What the SnoaL-like domain of Nocardioides asks of a nanobody

Which residue gives this site its character? It is an arginine on a helix of the target, the SnoaL-like domain-containing protein from Nocardioides, with an aspartate one helical turn before it. The two opposite charges sit close together, and a binder has to answer both. Around them lie a histidine pair, a greasy patch on the strands and an acidic chain end.

What is being compared? A nanobody is altered step by step, each new design being judged against the best so far, called the working design. Structures and outcomes alike are computed, not measured: every verdict on binding is a prediction drawn from a modelled interface. Residues are numbered sequentially along each chain shown.

Target: MDDPVVAQLAAYNAHDVDGFVACYAVDAVVTSGDGRSLMTGHAEMRDAYSRLFAHHADVHADVIERLCERDWVVDHERVLTGGETTGYVVAYQVRDGVISRVVILGD
Starting nanobody: QVQLQESGGGLVQPGGSLRLSCAASGSTVSNYDAGWYRQAPGKQREPVAISELGRPPEYAEPVKGRFTISRDNAQNKVYLQMNSLKPEDTAVYYCWLKNLIIFRTSWGQGTQVTVSS

The predicted pose of the binder on its target:
Amino acid sequence: MDDPVVAQLAAYNAHDVDGFVACYAVDAVVTSGDGRSLMTGHAEMRDAYSRLFAHHADVHADVIERLCERDWVVDHERVLTGGETTGYVVAYQVRDGVISRVVILGD
Amino acid sequence: QVQLQESGGGLVQPGGSLRLSCAASGSTVSNYDAGWYRQAPGKQREPVAISELGRPPEYAEPVKGRFTISRDNAQNKVYLQMNSLKPEDTAVYYCWLKNLIIFRTSWGQGTQVTVSS
Repeated sequence: MDDPVVAQLAAYNAHDVDGFVACYAVDAVVTSGDGRSLMTGHAEMRDAYSRLFAHHADVHADVIERLCERDWVVDHERVLTGGETTGYVVAYQVRDGVISRVVILGD
Repeated sequence: QVQLQESGGGLVQPGGSLRLSCAASGSTVSNYDAGWYRQAPGKQREPVAISELGRPPEYAEPVKGRFTISRDNAQNKVYLQMNSLKPEDTAVYYCWLKNLIIFRTSWGQGTQVTVSS
């Protein structure tokens, strides 16, 4: 997997839960900006994103700006669904070719 | 950015009923997981009812069969119907909505329910 952050975005927009989860370490941790754990590991991620795609059949994410430094990728994303747009900043840490940590800095 | 306001609490006799309402603004309740929790004086808050999108509702054991969570998408509200109320149901009741995109939970300010003879 050459760039798991790019690959997970493509899977997200294809609503491909298996392809999306495969971009993540089996013990990947997703946290909020204040440090609260949102989900850990493939089972929780599969559950969360399968429900997202089932209930938001039009969901689509665009990356507005991307910054890279060492093993971190920081994206400003906008997600459209149901006529509403949600903007947020997300940081991904890449280790061993997969995403090991995610920090979601959305408001 | 969803904002929540609970209403419908009050004083009721044992065996009575109340319907709590959670009015949402800034977004549409149909896009969220929803639920209710409560906190009695001197106790930790506890879950009451959960309505996750695509799943049947779940209830805490003490309220099963007596409480029902529901939604009104046209009025952008979440409800908690509370029947056969008991003194131990006395608490401040809070609604919450959880965003499926960024997983952020929003909470209301709460509404007091007092069950007393």

How does the starting nanobody sit there? In the model, its D33 (CDR1) forms a salt bridge with the target's R51, and its R55 (CDR2) forms one with D47. CDR3 supplies the greasy contacts: L100 lies on L52 and H56, I101 on V79, I102 on Y88 and I104, and F103 on L38, M39, A48, Y49 and I104. Next to them, R104 pairs with D107.

What happens if the acid facing R51 becomes neutral, D33T? The design is far less likely to bind, by the model, and D33 stays. The aspartate's salt bridge with R51 is something threonine, having no charge, cannot form. That loss probably matters, though the new design has no reliable modelled placement from which to read contacts.

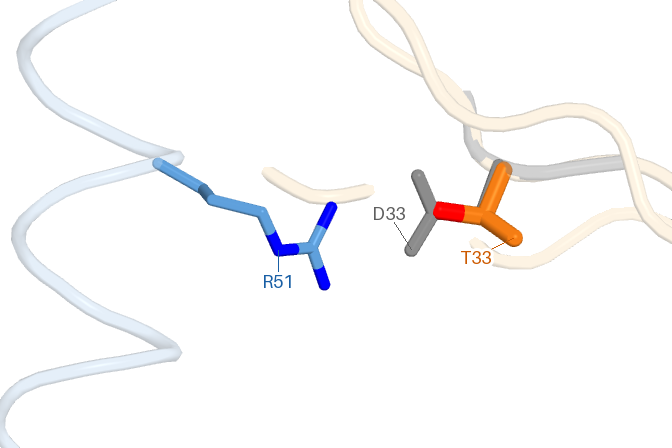
Close-up of D33T near the target's R51, with the old side chain gray, the new one orange and the target blue. The close-ups each come from a single predicted structure, whose polar contacts are dashed; the text follows the consensus of the predictions, so the two can differ.

Can a larger, polar ring serve in CDR2, as in L53Y? This replacement is predicted to diminish binding, so L53 is kept. Leucine's backbone hydrogen-bonds to H55 and its side chain rests on that residue. Tyrosine turns up elsewhere, in a different pose: its backbone bonds to R36, while its side chain bonds to the backbone of L38 and packs there. The larger polar side chain may not suit the original spot.

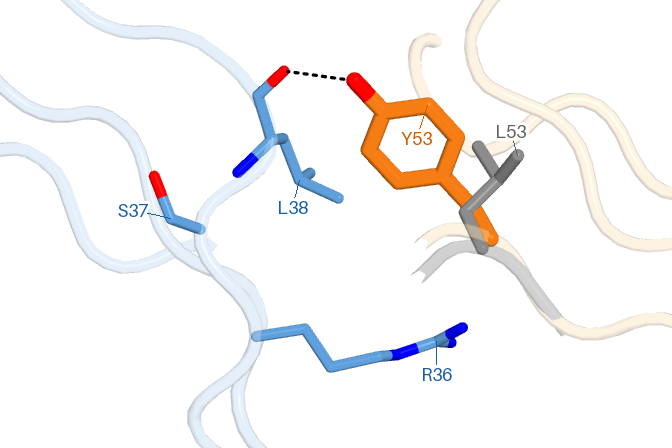
Close-up of L53Y with the target's R36, S37 and L38.

What do two new charges do at the rim, T28K in CDR1 and T105E in CDR3? Together they are predicted to boost binding, and both enter the working design. T28 has only marginal contact with E84, whereas K28 makes a backbone hydrogen bond to it. T105 has no steady partner, and E105 comes just within reach of R36. Each new charge is opposite to that of its target neighbor, which may help, but the pair does not show which replacement matters.

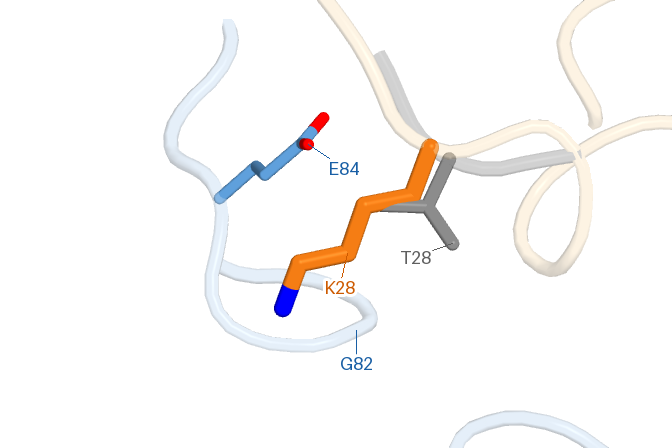
Close-up of T28K with the target's G82 and E84.

Could an aromatic ring replace the CDR2 arginine while a charge enters CDR3, as in R55W with I101R? By the model this design is less likely to bind, and neither replacement is kept. W55 gives up the salt bridge with D47 and instead packs on H55, bonding to its backbone. R101 leaves L52, V79 and T81 for a salt bridge with E77 and contacts with Y88 and Y92. The pose shifts and D33 loses R51, so the new contacts may not repay the lost charge pairs. The two effects cannot be separated.

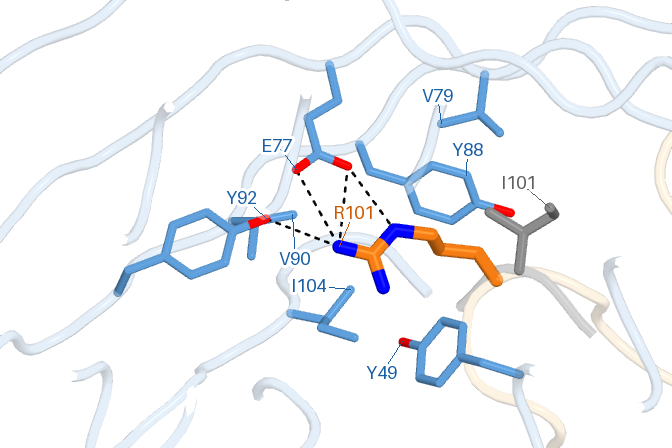
Close-up of I101R with the target's Y49, E77, V79, Y88, V90, Y92 and I104.

Does the glycine beside L53 have room for a ring, G54F? Binding is predicted to diminish, and the glycine remains. G54 makes a backbone hydrogen bond to H55; F54 loses it but packs on H55 and the target's A54. Glycine has no side chain, so the sheer bulk of phenylalanine is a possible cause.

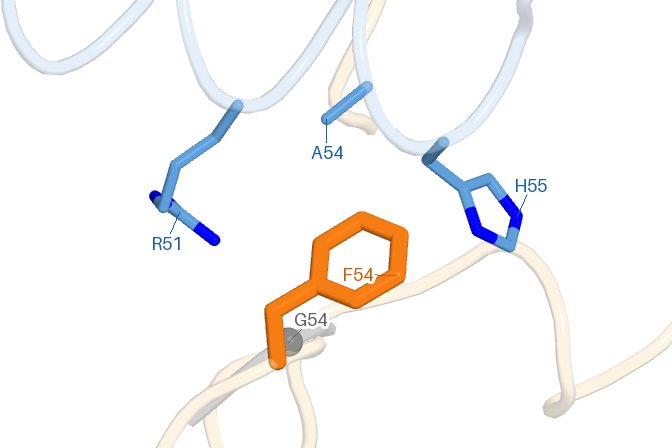
Close-up of G54F with the target's R51, A54 and H55.

What if the polar residue near H56 turns greasy, N31L in CDR1? The design is more likely to bind, by the model, and L31 joins the working design. N31 already packs on H56. L31 does too, while adding a backbone hydrogen bond to H56 and contact with E84. A nonpolar side chain plausibly suits the packing against H56 better than asparagine's polar one.

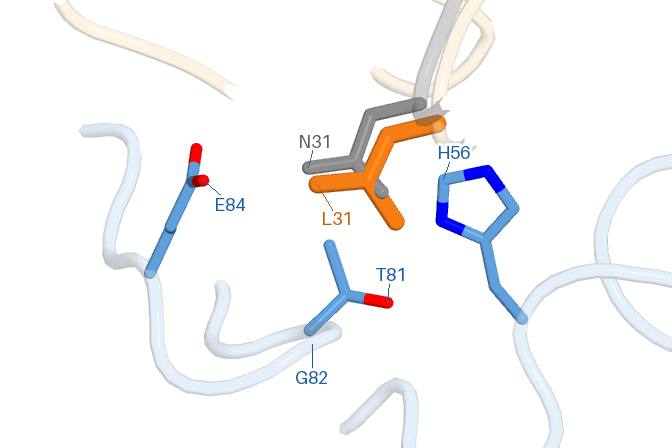
Close-up of N31L with the target's H56, T81, G82 and E84.

How much does the exact shape of a greasy side chain count, in L53I with I101V? Hardly at all here: predicted binding is about the same, and the working design stays unchanged. I53 keeps its backbone bond to R51 and its packing on H55. V101 still rests on V79 but lets go of T81, as a smaller side chain might. G54 also loses its bond to H55, without a visible penalty overall.

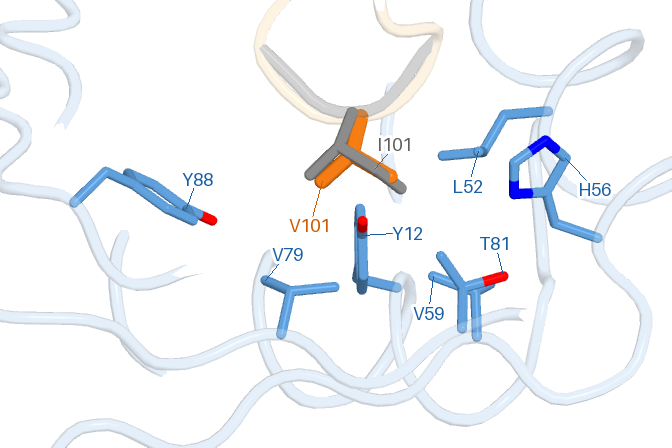
Close-up of I101V with the target's Y12, L52, H56, V59, V79, T81 and Y88.

Must residue 102, in the middle of CDR3, be greasy, or will I102T do? The model sees no real difference, and isoleucine is retained. I102 packs on Y88 and I104; T102 keeps Y88 and drops I104. Meanwhile I101 picks up Y88, which may offset part of the loss.

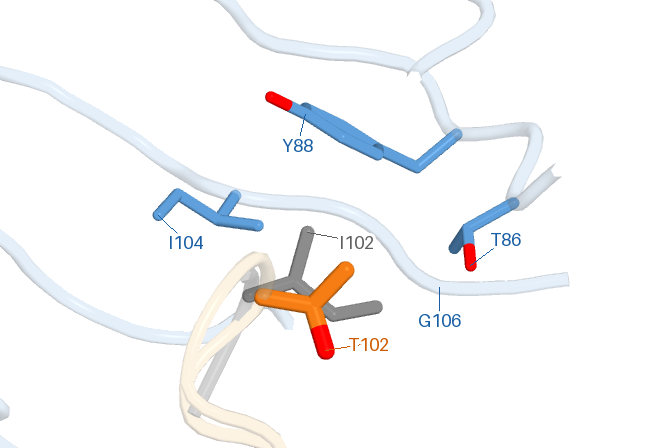
Close-up of I102T with the target's T86, Y88, I104 and G106.

What follows when L53I is joined by N99G at the start of the CDR3 contact stretch? This design is far less likely to bind, by the model, and is set aside. I53 keeps the contacts leucine had, and N99 had only a marginal touch on T86 to lose. Backbone bonds from K28, L31 and G54 disappear, which may contribute, but the contacts do not fully explain so large a fall.

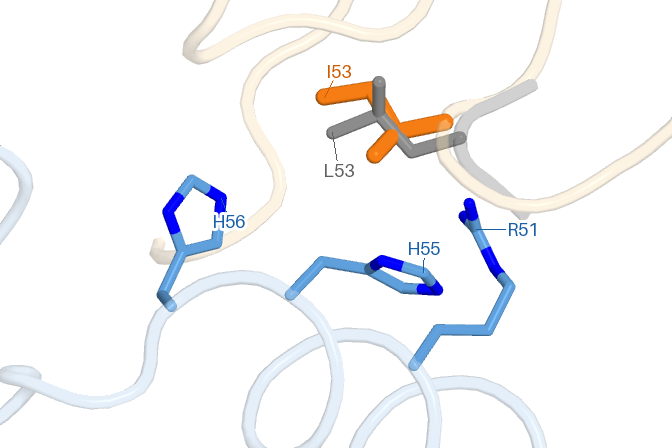
Close-up of L53I with the target's R51, H55 and H56.

And if N99G is paired with I101V instead? Now the replacements are predicted to boost binding, and both are carried forward. V101 again keeps V79 and gives up T81, G99 has no steady contact, and L100 gains packing on R51. K28 loses its bond to E84, and E52 its packing on R51. These mixed changes do not clearly explain the gain, nor which replacement brings it.

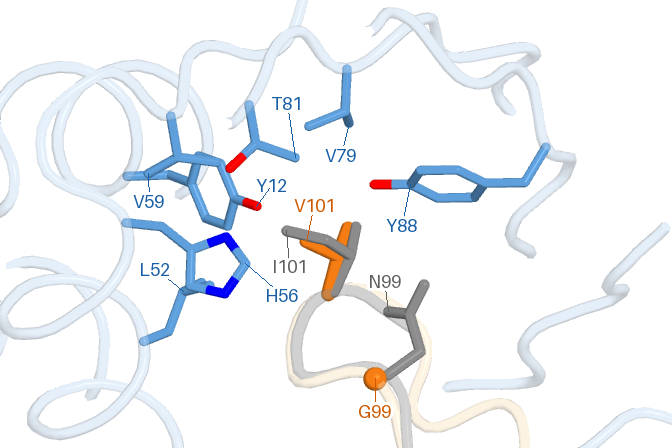
Close-up of I101V and N99G with the target's Y12, L52, H56, V59, V79, T81 and Y88.

Can the greasy residue at 31 be trimmed, L31A, alongside L53I? The pair is predicted to diminish binding, and both leucines stay. A31 holds the backbone bond to H56 but no longer packs on it, while I53 repeats leucine's contacts. The small alanine side chain probably offers H56 too little surface, though L53I may share the blame.

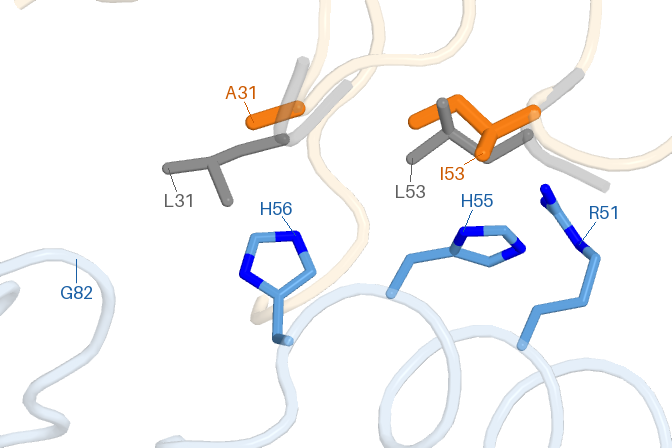
Close-up of L53I and L31A with the target's R51, H55, H56 and G82.

Would a large ring fill the space by V79 better, V101W? By the model it is less likely to bind, and V101 holds its place. W101 gathers more partners, packing on H56, V79 and T81 and hydrogen-bonding to T86. Yet its neighbor I102 moves off I104 and onto T86, so the bulk may disturb the packing next door.

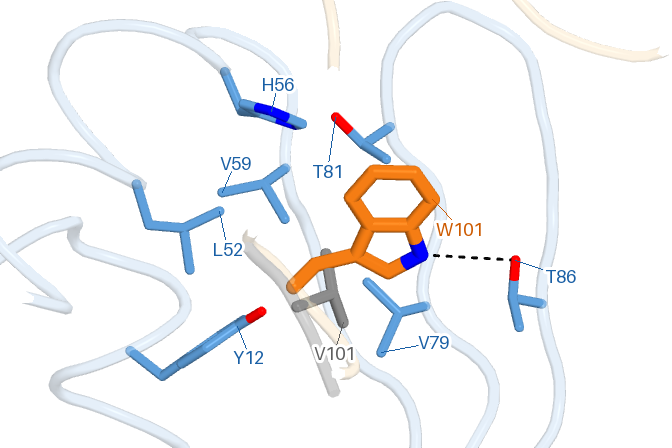
Close-up of V101W with the target's Y12, L52, H56, V59, V79, T81 and T86.

Is a ring more welcome in CDR1, L31F? Here too binding is predicted to diminish, and L31 is kept. F31 preserves the backbone bond to H56 and the packing there, and adds G82. Nothing in these contacts accounts for the drop; the ring may simply be too large.

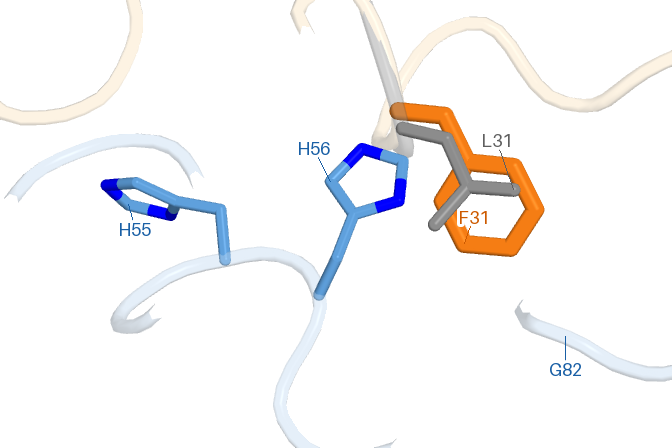
Close-up of L31F with the target's H55, H56 and G82.

What comes of G26N in CDR1 together with a positive charge in CDR3, L100R? The design is far less likely to bind, by the model, and neither replacement survives. G26 lies at the edge of E84, while L100 packs on R51, L52 and H56. An arginine at 100 would bring like charge toward R51, a plausible problem, but neither new residue is placed reliably and the two are not tested apart.

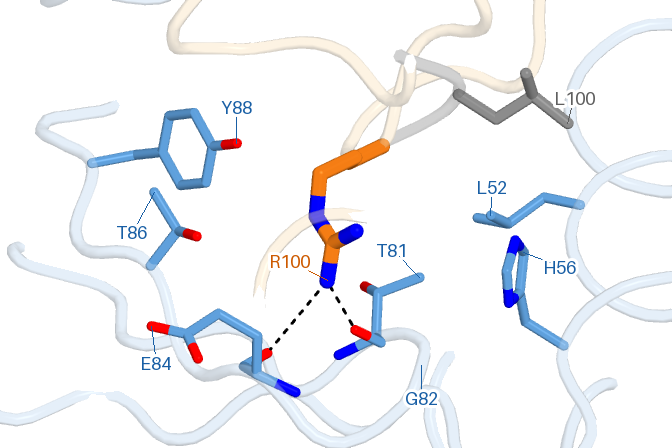
Close-up of L100R with the target's L52, H56, T81, G82, E84, T86 and Y88.

What if the CDR2 arginine is removed, R55G, while CDR3 gains a ring, I102F? Predicted binding falls far, and both original residues stay. G55 has no steady contact, so the salt bridge with D47 is gone. F102 keeps Y88 and I104 and adds V90. Losing the charge pair is the likelier cause, though the design does not isolate it.

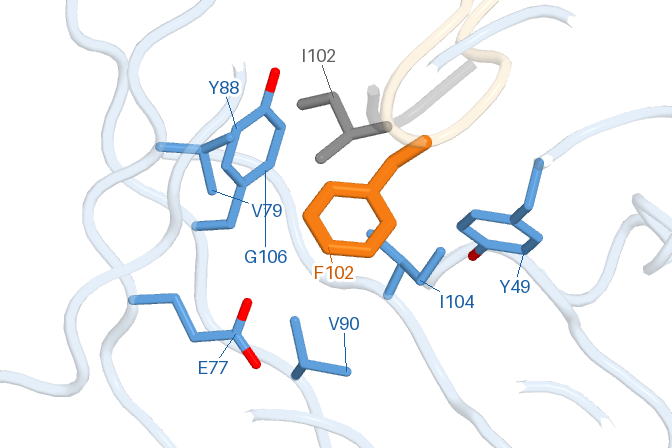
Close-up of I102F with the target's Y49, E77, V79, Y88, V90, I104 and G106.

Can the end of the CDR3 contact stretch take flexible chains, F103M with R104K? The pair is less likely to bind, by the model, and is not adopted. F103 packs on L38, M39, Y49 and I104; M103 holds only L38. K104 stays on D107, having kept the positive charge. The lost aromatic surface may explain the decline, but L100 and V101 also change partners.

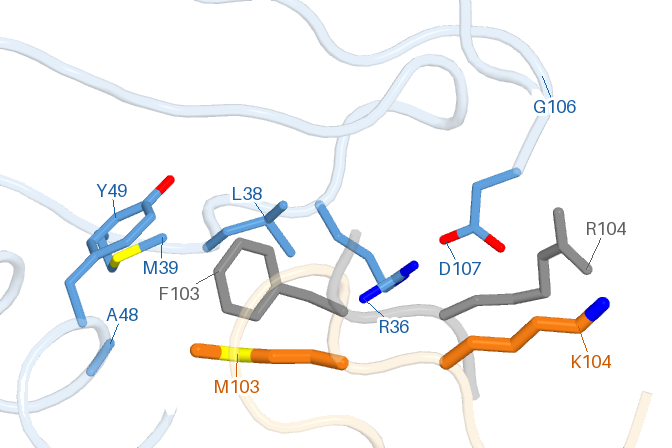
Close-up of F103M and R104K with the target's R36, L38, M39, A48, Y49, G106 and D107.

Does CDR2 tolerate a proline, L53P, together with I102T? This design is far less likely to bind, by the model, and the working design stands. P53 loses the backbone bond to R51 and packs on H56 instead of H55. T102 barely reaches L38 and I104, the pose shifts, and R55 lets go of D47. Proline's rigid ring is a reasonable suspect, since I102T alone made little difference in an earlier working design.

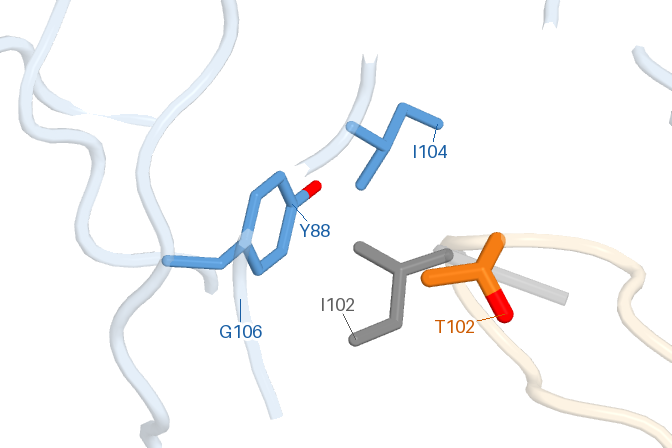
Close-up of I102T with the target's Y88, I104 and G106.

Which design is the best overall? It is the working design carrying T28K, N31L, N99G, I101V and T105E, predicted to be far more likely to bind than the starting nanobody.

Best design: QVQLQESGGGLVQPGGSLRLSCAASGSKVSLYDAGWYRQAPGKQREPVAISELGRPPEYAEPVKGRFTISRDNAQNKVYLQMNSLKPEDTAVYYCWLKGLVIFRESWGQGTQVTVSS

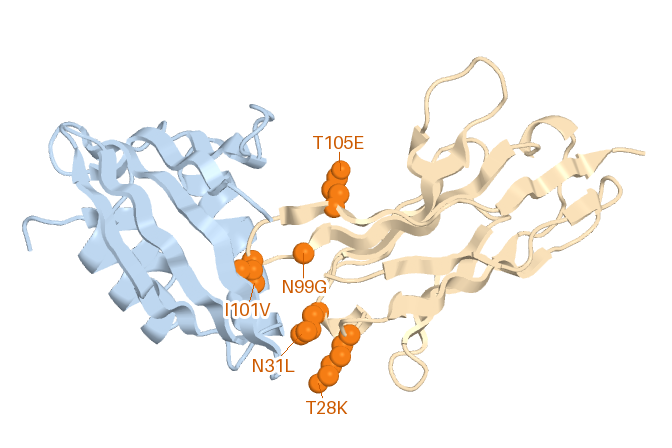
The whole final complex, target pale blue and binder pale orange, with the side chains that differ from the start shown as orange spheres.

What, then, does this target want from a binder? The predictions favor answering its paired charges: an acid at 33 for R51 and, less certainly because it was only changed in pairs, an arginine at 55 for D47. They favor a mid-sized greasy residue at 31 against H56, where leucine does better than asparagine or phenylalanine.

In CDR3, they favor a compact aliphatic residue at 101 by V79, not tryptophan. Leucine at 100 and phenylalanine at 103 look valuable on the greasy surface, but both were tested only in company. Position 102 is more forgiving, as threonine alone costs little. A positive charge at 104 suits D107, though its worth is not isolated.

In CDR2, leucine at 53 and glycine at 54 are the safer choices: tyrosine at 53 and phenylalanine at 54 both do worse, and proline at 53 is suspect. Isoleucine at 53 gives results that depend on its partners. The benefits of K28 with E105, and of G99 with V101, belong to the pairs until each replacement is tried alone. Above all, more contacts do not guarantee a better prediction, as the large rings at 31 and 101 show.